User: The target is bacterial spermidine N(1)-acetyltransferase, an enzyme that acetylates polyamines. What site does this 78-residue minibinder cover?

Target sequence: MINLRPLNQDDLPIIMAWPPYAGDMEQMDYALRQDGWLAQYMDKPATHLFSAESDGELCAFTLLIETAPGEAELRIAIRGDRTGKGLGGEIMRQTLRTGFVAFKFDRIHLIVRKNNIRGIKLYQRLGFTERGELSKMIQGAMVDFYCMDLHKEDLVR

Starting binder: MADREELRAELRRIVEAARRSERAGREAFAEFKRRYRGEFSDDFFFLVEVYTAWIAYRKARGVVDEEAVRRLLALLDE

Predicted structure:
């Protein structure tokens, strides 16, 4: 059972202590650490942070970052030893429901590393559509992403 | 059934608690939810919880975020 709740300060040291990502996902590790996504976004207005618990254990966090009226960027990080276990779909559905139904956003968008095939397939199953590509310099390396979005009416249950 | 002015006052008490600490905000929200259980949807309570957390962590960063308060109070207009 996935329980999505607002992220709180007690979650931060737990998340920062999560095991490092391995293999192709090593570049995502920075998001969890001292200068990662949580540090970057907790100081920003209109940024909503959520913790996801699986059977009472903190296993992921998500962000909804308002980027324009009715629009938000979604970010998700699942604990490395919990990836590939089928949790991503429910965490995403609850986050998307929060965005579309509770916040009444019209469009949610994300970027996903091109080598994150599992993530891309998950987003496609949820109804996300590829809209473009971009590259970012992350920790001294260029990383290629797909840009994907989802409109409220196209959400797959 | 609570009237709108009473509810605004209750939400303002949550804001005051959240500005003192994240824990105080969570406790004030929990009491509010317990007191008004059955009068509002789960989505309403979840948004109150989300805005309470937003107010608290912005305040912990030294920011009095009036937009978060405005959005919290605006929930009563829906």
């Amino acid at each position: 059972m996935i329980n999505l709740r607002p992220l709180n300060q007690d979650d931060l040291p737990i998340i920062m202590a999560w095991p490092p990502y391995a293999g192709d996902m090593e570049q995502m590790d920075y998001a969890l650490r001292q200068d990662g996504w949580l540090a970057q976004y907790m100081d920003k207005p209109a940024t909503h942070l959520f913790s996801a618990e699986s059977d009472g254990e903190l296993c992921a966090f998500t962000l909804l970052i308002e980027t324009a009226p009715g629009e938000a960027e979604l970010r998700i990080a699942i604990r490395g030893d919990r990836t590939g276990k089928g949790l991503g779909g429910e965490i995403m559905r609850q986050t998307l429901r929060t965005g579309f139904v509770a916040f009444k956003f019209d469009r949610i968008h994300l970027i996903v590393r091109k080598n994150n095939i599992r993530g891309i397939k998950l987003y496609q199953r949820l109804g996300f559509t590829e809209r473009g590509e971009l590259s970012k310099m992350i920790q001294g390396a260029m990383v290629d992403f797909y840009c994907m979005d989802l409109h409220k009416e196209d959400l797959v249950r | 059934m609570a009237d709108r002015e009473e509810l605004r006052a209750e939400l303002r008490r949550i804001v005051e608690a959240a500005r003192r600490s994240e824990r105080a905000g969570r406790e004030a929200f929990a009491e509010f939810k317990r007191r008004y259980r059955g009068e509002f949807s789960d989505d309403f309570f979840f948004l109150v919880e989300v805005y309470t957390a937003w107010i608290a962590y912005r305040k912990a960063r030294g920011v009095v975020d009036e937009e978060a308060v405005r959005r919290l109070l605006a929930l009563l207009d829906e």

Expert: The site combines a hydrophobic patch (target Pro6, Phe50, Ala102 and Phe103) beside His48, a polar stretch from Asn8 to Asp10, and a rim from Met42 to Thr47. The binder meets it mainly through helix 3. All structures and binding effects here are computed predictions rather than measurements. Each step starts from the best design so far and is compared with it.

User: What does mutating binder Leu47 to Glu, in helix 3, do?

Expert: It brings a large predicted loss. Leu47 rests against target Ala102 and Phe103, and the mutant cannot be placed reliably. A carboxylate is probably costly to bury on that nonpolar surface.

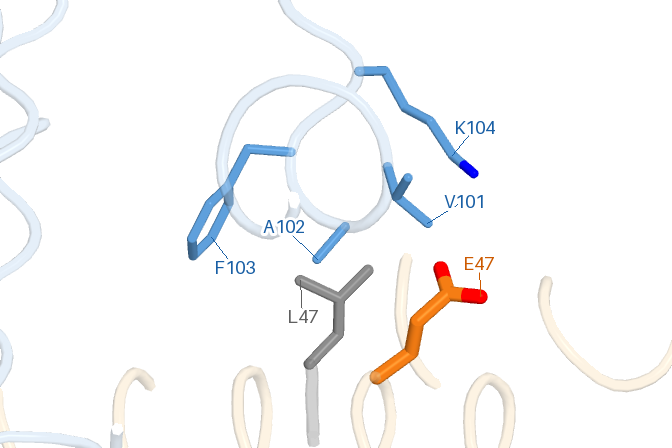
Leu47 to Glu near target Ala102 and Phe103, with the old side chain gray, the new one orange and target residues blue. These views use one predicted model apiece and draw its polar contacts as dashes; some don't hold up in repeat predictions, and the text doesn't count them.

User: And Glu22 to Phe in helix 2, with Asp43 to Glu in helix 3?

Expert: Predicted affinity falls sharply. Phe22 still touches target Asn8 and Gln9 but loses the hydrogen bond to the Gln9 backbone. Binder Glu43 lies against target Ala102, giving up the salt bridge to Arg97. Either lost polar contact could be responsible.

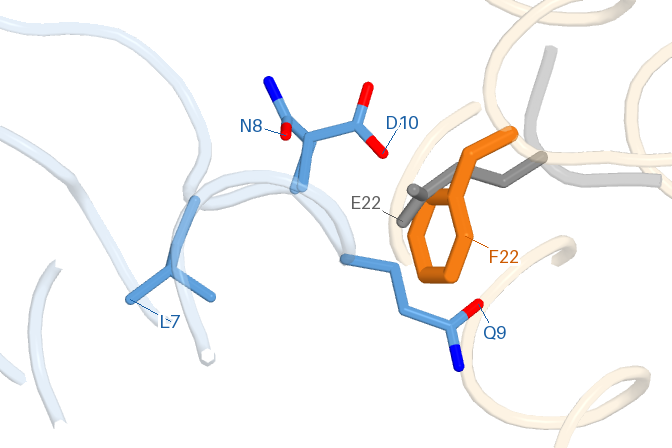
Glu22 to Phe beside target Asn8, Gln9 and Asp10.

User: What about Tyr51 to Arg, in helix 3?

Expert: This is predicted to be very harmful. Tyr51 packs against target Phe103, and with arginine no dependable binding arrangement emerges. A flexible, charged side chain may be a poor replacement for that aromatic contact.

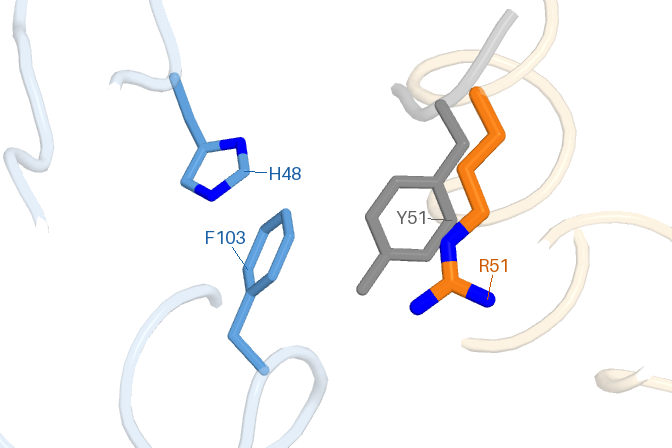
Tyr51 to Arg near target His48 and Phe103.

User: How about Arg26 to Phe in helix 2, with Ala53 to Ile in helix 3?

Expert: The predicted effect is strongly negative. Arg26 only grazes target Asn8 and Asp10, while Ala53 sits against target Pro6. Isoleucine might crowd the proline, or phenylalanine might suit the polar stretch badly, but the mutant's placement is too uncertain to tell.

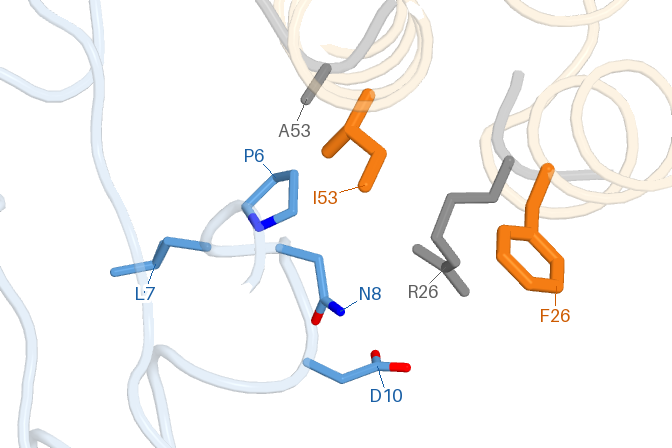
Ala53 to Ile and Arg26 to Phe with target Pro6, Asn8 and Asp10.

User: What happens with Tyr57 to Ala and Arg58 to Tyr, both in helix 3?

Expert: Together they are predicted to impair binding greatly. Position 57 trades target Met42 and Leu49 for Pro6. Arg58 hydrogen-bonds to the target's Asp43 backbone and touches Pro45, whereas Tyr58 bonds to the Pro45 backbone and His48. The binder shifts, gaining and losing contacts elsewhere, so neither mutation can be singled out.

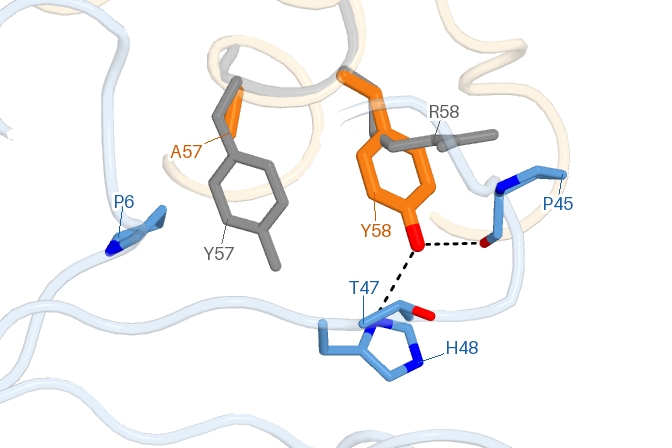
Tyr57 to Ala and Arg58 to Tyr near target Pro6, Pro45 and His48, with the old binder laid onto the new pose.

User: And Tyr51 to Val with Tyr57 to Met?

Expert: Predicted affinity drops steeply. The rings that meet target Phe103, Met42 and Leu49 are gone, and no trustworthy complex is modelled. Reduced packing at either position is a plausible cause.

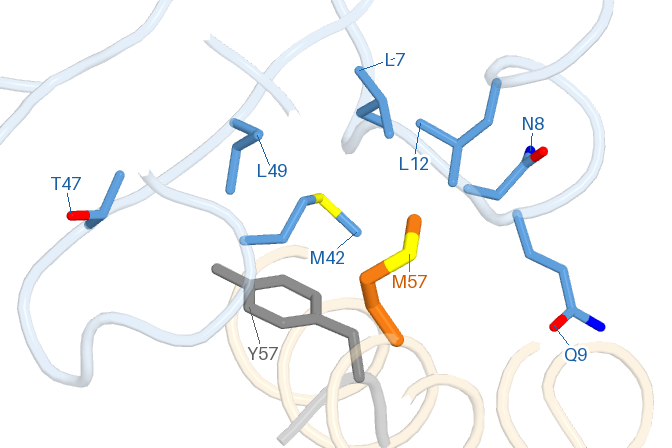
Tyr57 to Met among target Gln9, Met42, Thr47 and Leu49.

User: What does Phe46 to Asn do in helix 3?

Expert: The predicted loss is large. Phe46 nestles against target Phe50 and Thr98, and the mutant has no clear docking position. Small, polar asparagine probably cannot cover this patch as the ring does.

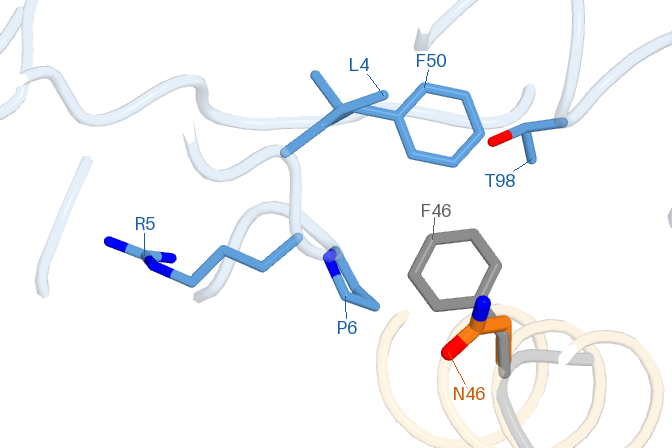
Phe46 to Asn with target Pro6, Phe50 and Thr98.

User: How does Glu22 to His fare?

Expert: It is predicted to impair binding. His22 touches target Asn8 but loses both the packing and the backbone hydrogen bond at Gln9. Binder Tyr57 picks up a bond to that backbone, apparently without compensating.

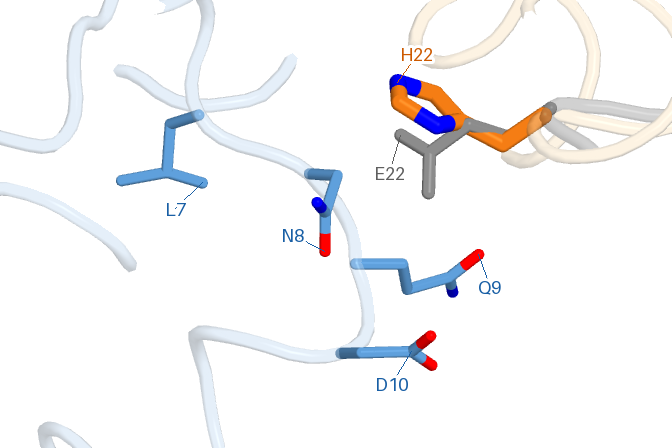
Glu22 to His beside target Asn8 and Gln9.

User: What about binder Asp43 to Trp, with Asp65 to Met in a loop?

Expert: The pair is predicted to be highly harmful. Tryptophan cannot keep the salt bridge to target Arg97, while Asp65 has only a glancing contact with target Pro45 to lose. That suggests position 43 matters more, though the mutations come together and yield no reliable structure of the complex.

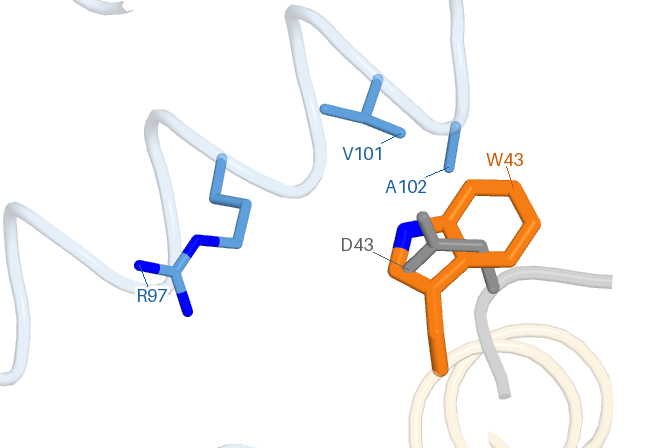
Asp43 to Trp near target Arg97, Val101 and Ala102.

User: And Tyr57 to Arg?

Expert: Predicted affinity rises, and this replaces the starting binder as the best design so far. Arg57 keeps the packing against target Met42 and Leu49 and adds hydrogen bonds to the backbones of Met42, Lys44 and Thr47. Binder Arg58 also gains contact with target Lys44. Arginine's long stem seems to stand in for the ring while its tip donates to backbone carbonyls, which alanine and methionine side chains cannot do.

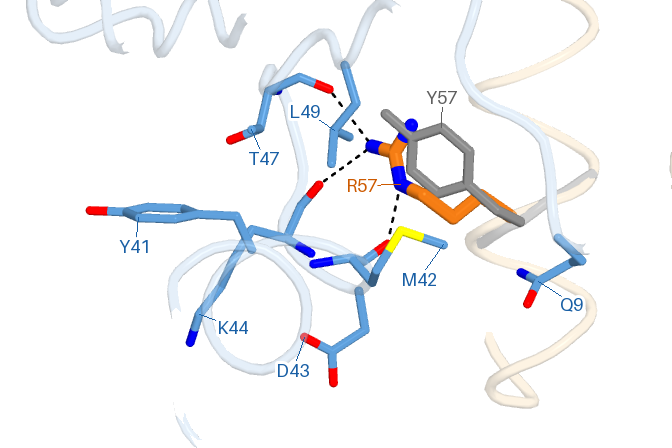
Tyr57 to Arg with target Met42, Lys44, Thr47 and Leu49.

User: What does Arg35 to Lys do in helix 2?

Expert: It is predicted to be harmless, with no real gain. Neither side chain makes lasting contact with the target, and the charge is unchanged. Arg35 stays.

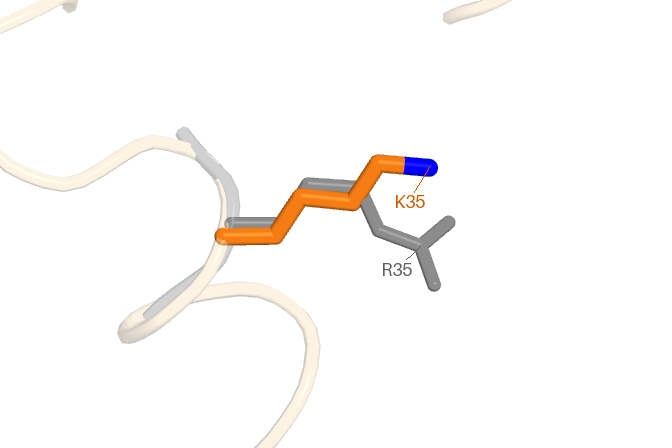
Arg35 to Lys, with no target residue close enough to draw.

User: How about Tyr51 to Leu, with Glu78 to Tyr at the binder's end?

Expert: This step gives a large predicted loss. Leu51 hardly reaches target Phe103, and binder Arg57 loses its bond to the target's Lys44 backbone, although binder Ala53 regains contact with target Pro6. Neither residue at 78 engages the target steadily, so the missing ring at 51 is the likelier cause.

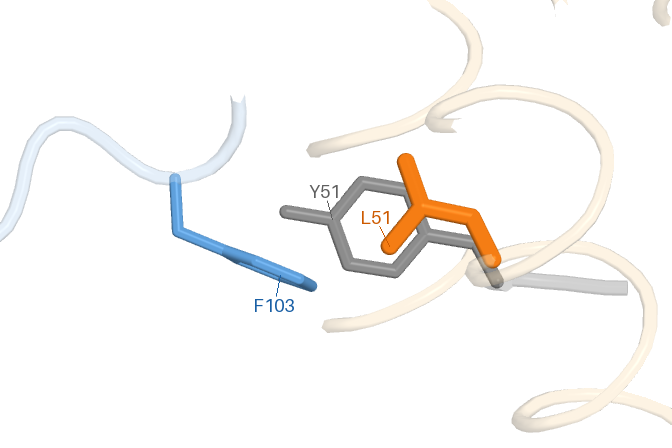
Tyr51 to Leu beside target Phe103.

User: What happens with Glu22 to Asn, plus Val50 to His in helix 3?

Expert: The predicted effect is positive, and both join Arg57 in the best design so far. Where Glu22 bonds only to the Gln9 backbone, Asn22 hydrogen-bonds to target Asn8, Gln9 and Asp10, perhaps because an amide can both donate and accept. His50 keeps valine's contacts with target His48 and Phe103, exchanges target Phe50 for Pro6, and adds a hydrogen bond to His48.

Elsewhere, binder Arg26 gains packing on target Asn8 and a salt bridge to Asp10, and binder Phe46 reaches target Arg5. In return, Tyr51 loses its packing on target Phe103, and Arg57 its contacts with target Lys44 and Leu49. The gain belongs to the pair.

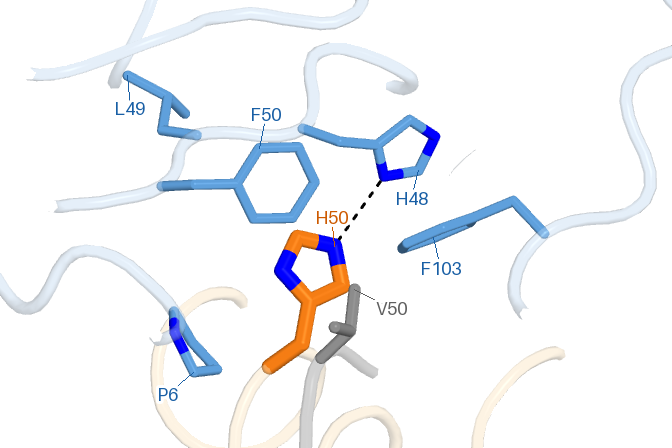
Val50 to His among target Pro6, His48, Phe50 and Phe103.

User: And Glu67 to Asp, in helix 4?

Expert: Predicted affinity is essentially unchanged. Neither acid has a persistent partner on the target, so Glu67 remains.

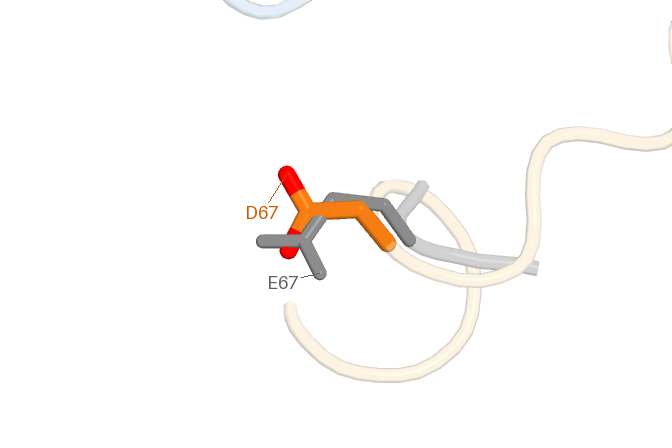
Glu67 to Asp, with no target residue near enough to show.

User: What about Arg26 to Lys with Tyr51 to Asn?

Expert: The predicted effect is about neutral, and neither is carried forward. Lys26 preserves the contact with target Asn8 and the bridge to Asp10, while Asn51 makes no steady contact. Binder Trp54 trades target Ala46 and His48 for Asp43 and Lys44, and binder Arg58 loses its backbone bond. Earlier replacements of Tyr51 all accompany large predicted losses, but by now its ring only brushes the target, which may explain the tolerance.

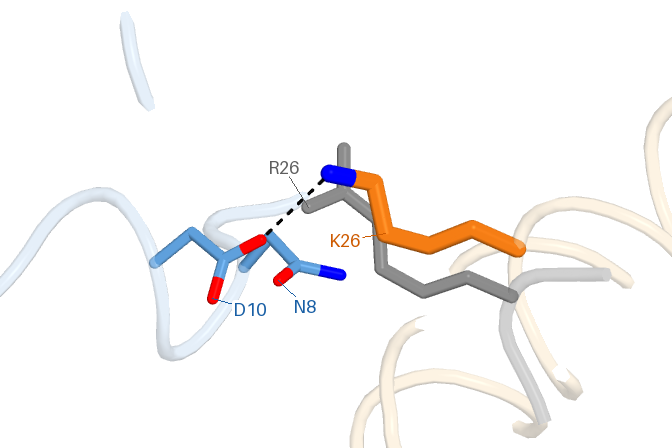
Arg26 to Lys beside target Asn8 and Asp10.

User: How does binder His50 to Ile fare?

Expert: Predicted affinity falls, so His50 stays. Ile50 packs against target Phe50 and Phe103 but gives up Pro6 and His48, including the hydrogen bond. Binder Asn22 also loses its bonds to target Asn8 and Asp10. Tyr51 and Arg57 recover their earlier contacts, apparently too little to compensate. Histidine may thus both bond locally and position helix 2.

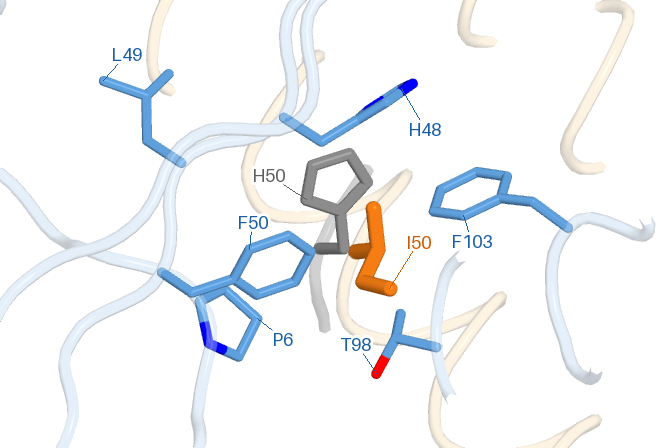
His50 to Ile with target Pro6, His48, Phe50 and Phe103.

User: Which design is best overall, and what does this target want?

Expert: The best carries Glu22 to Asn, Val50 to His and Tyr57 to Arg, for a large predicted gain over the start and a confidently modelled interface.

Final binder: MADREELRAELRRIVEAARRSNRAGREAFAEFKRRYRGEFSDDFFFLVEHYTAWIARRKARGVVDEEAVRRLLALLDE

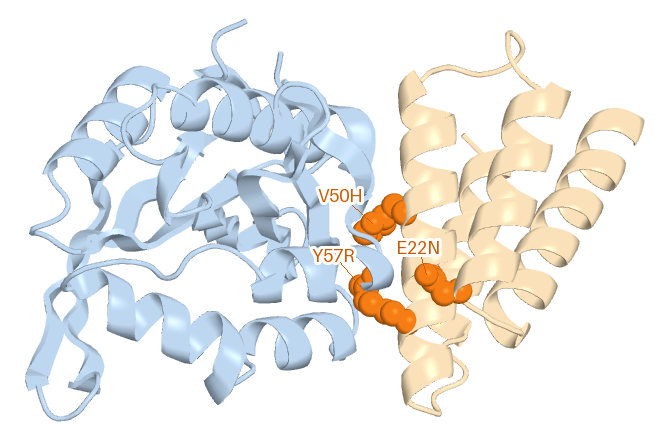
The final complex, with the target pale blue, the binder pale orange and side chains that differ from the start as orange spheres.

The predictions favor a hydrophobic center, with binder Phe46 against target Phe50 and Thr98, and binder Leu47 against target Ala102 and Phe103. Beside it, they favor a histidine at binder position 50 that both packs and hydrogen-bonds to target His48.

At the edges, they favor hydrogen bonding: Arg57 to the target backbone around Met42, and Asn22, in company with His50, to target Asn8 through Asp10. Either arginine or lysine at 26 can pair with target Asp10. The final model also retains binder Asp43 against target Arg97 and binder Arg58 against target Asp43, though no step isolates their value. Binder Glu49, Trp54, Arg61 and Arg71 make contacts too, but are never varied.

The predictions argue against asparagine at 46, glutamate at 47, rings at 22, and replacing Tyr51 while it still packs against target Phe103. Extra bulk at binder positions 43 and 53 is also suspect, on the weaker evidence of paired mutations.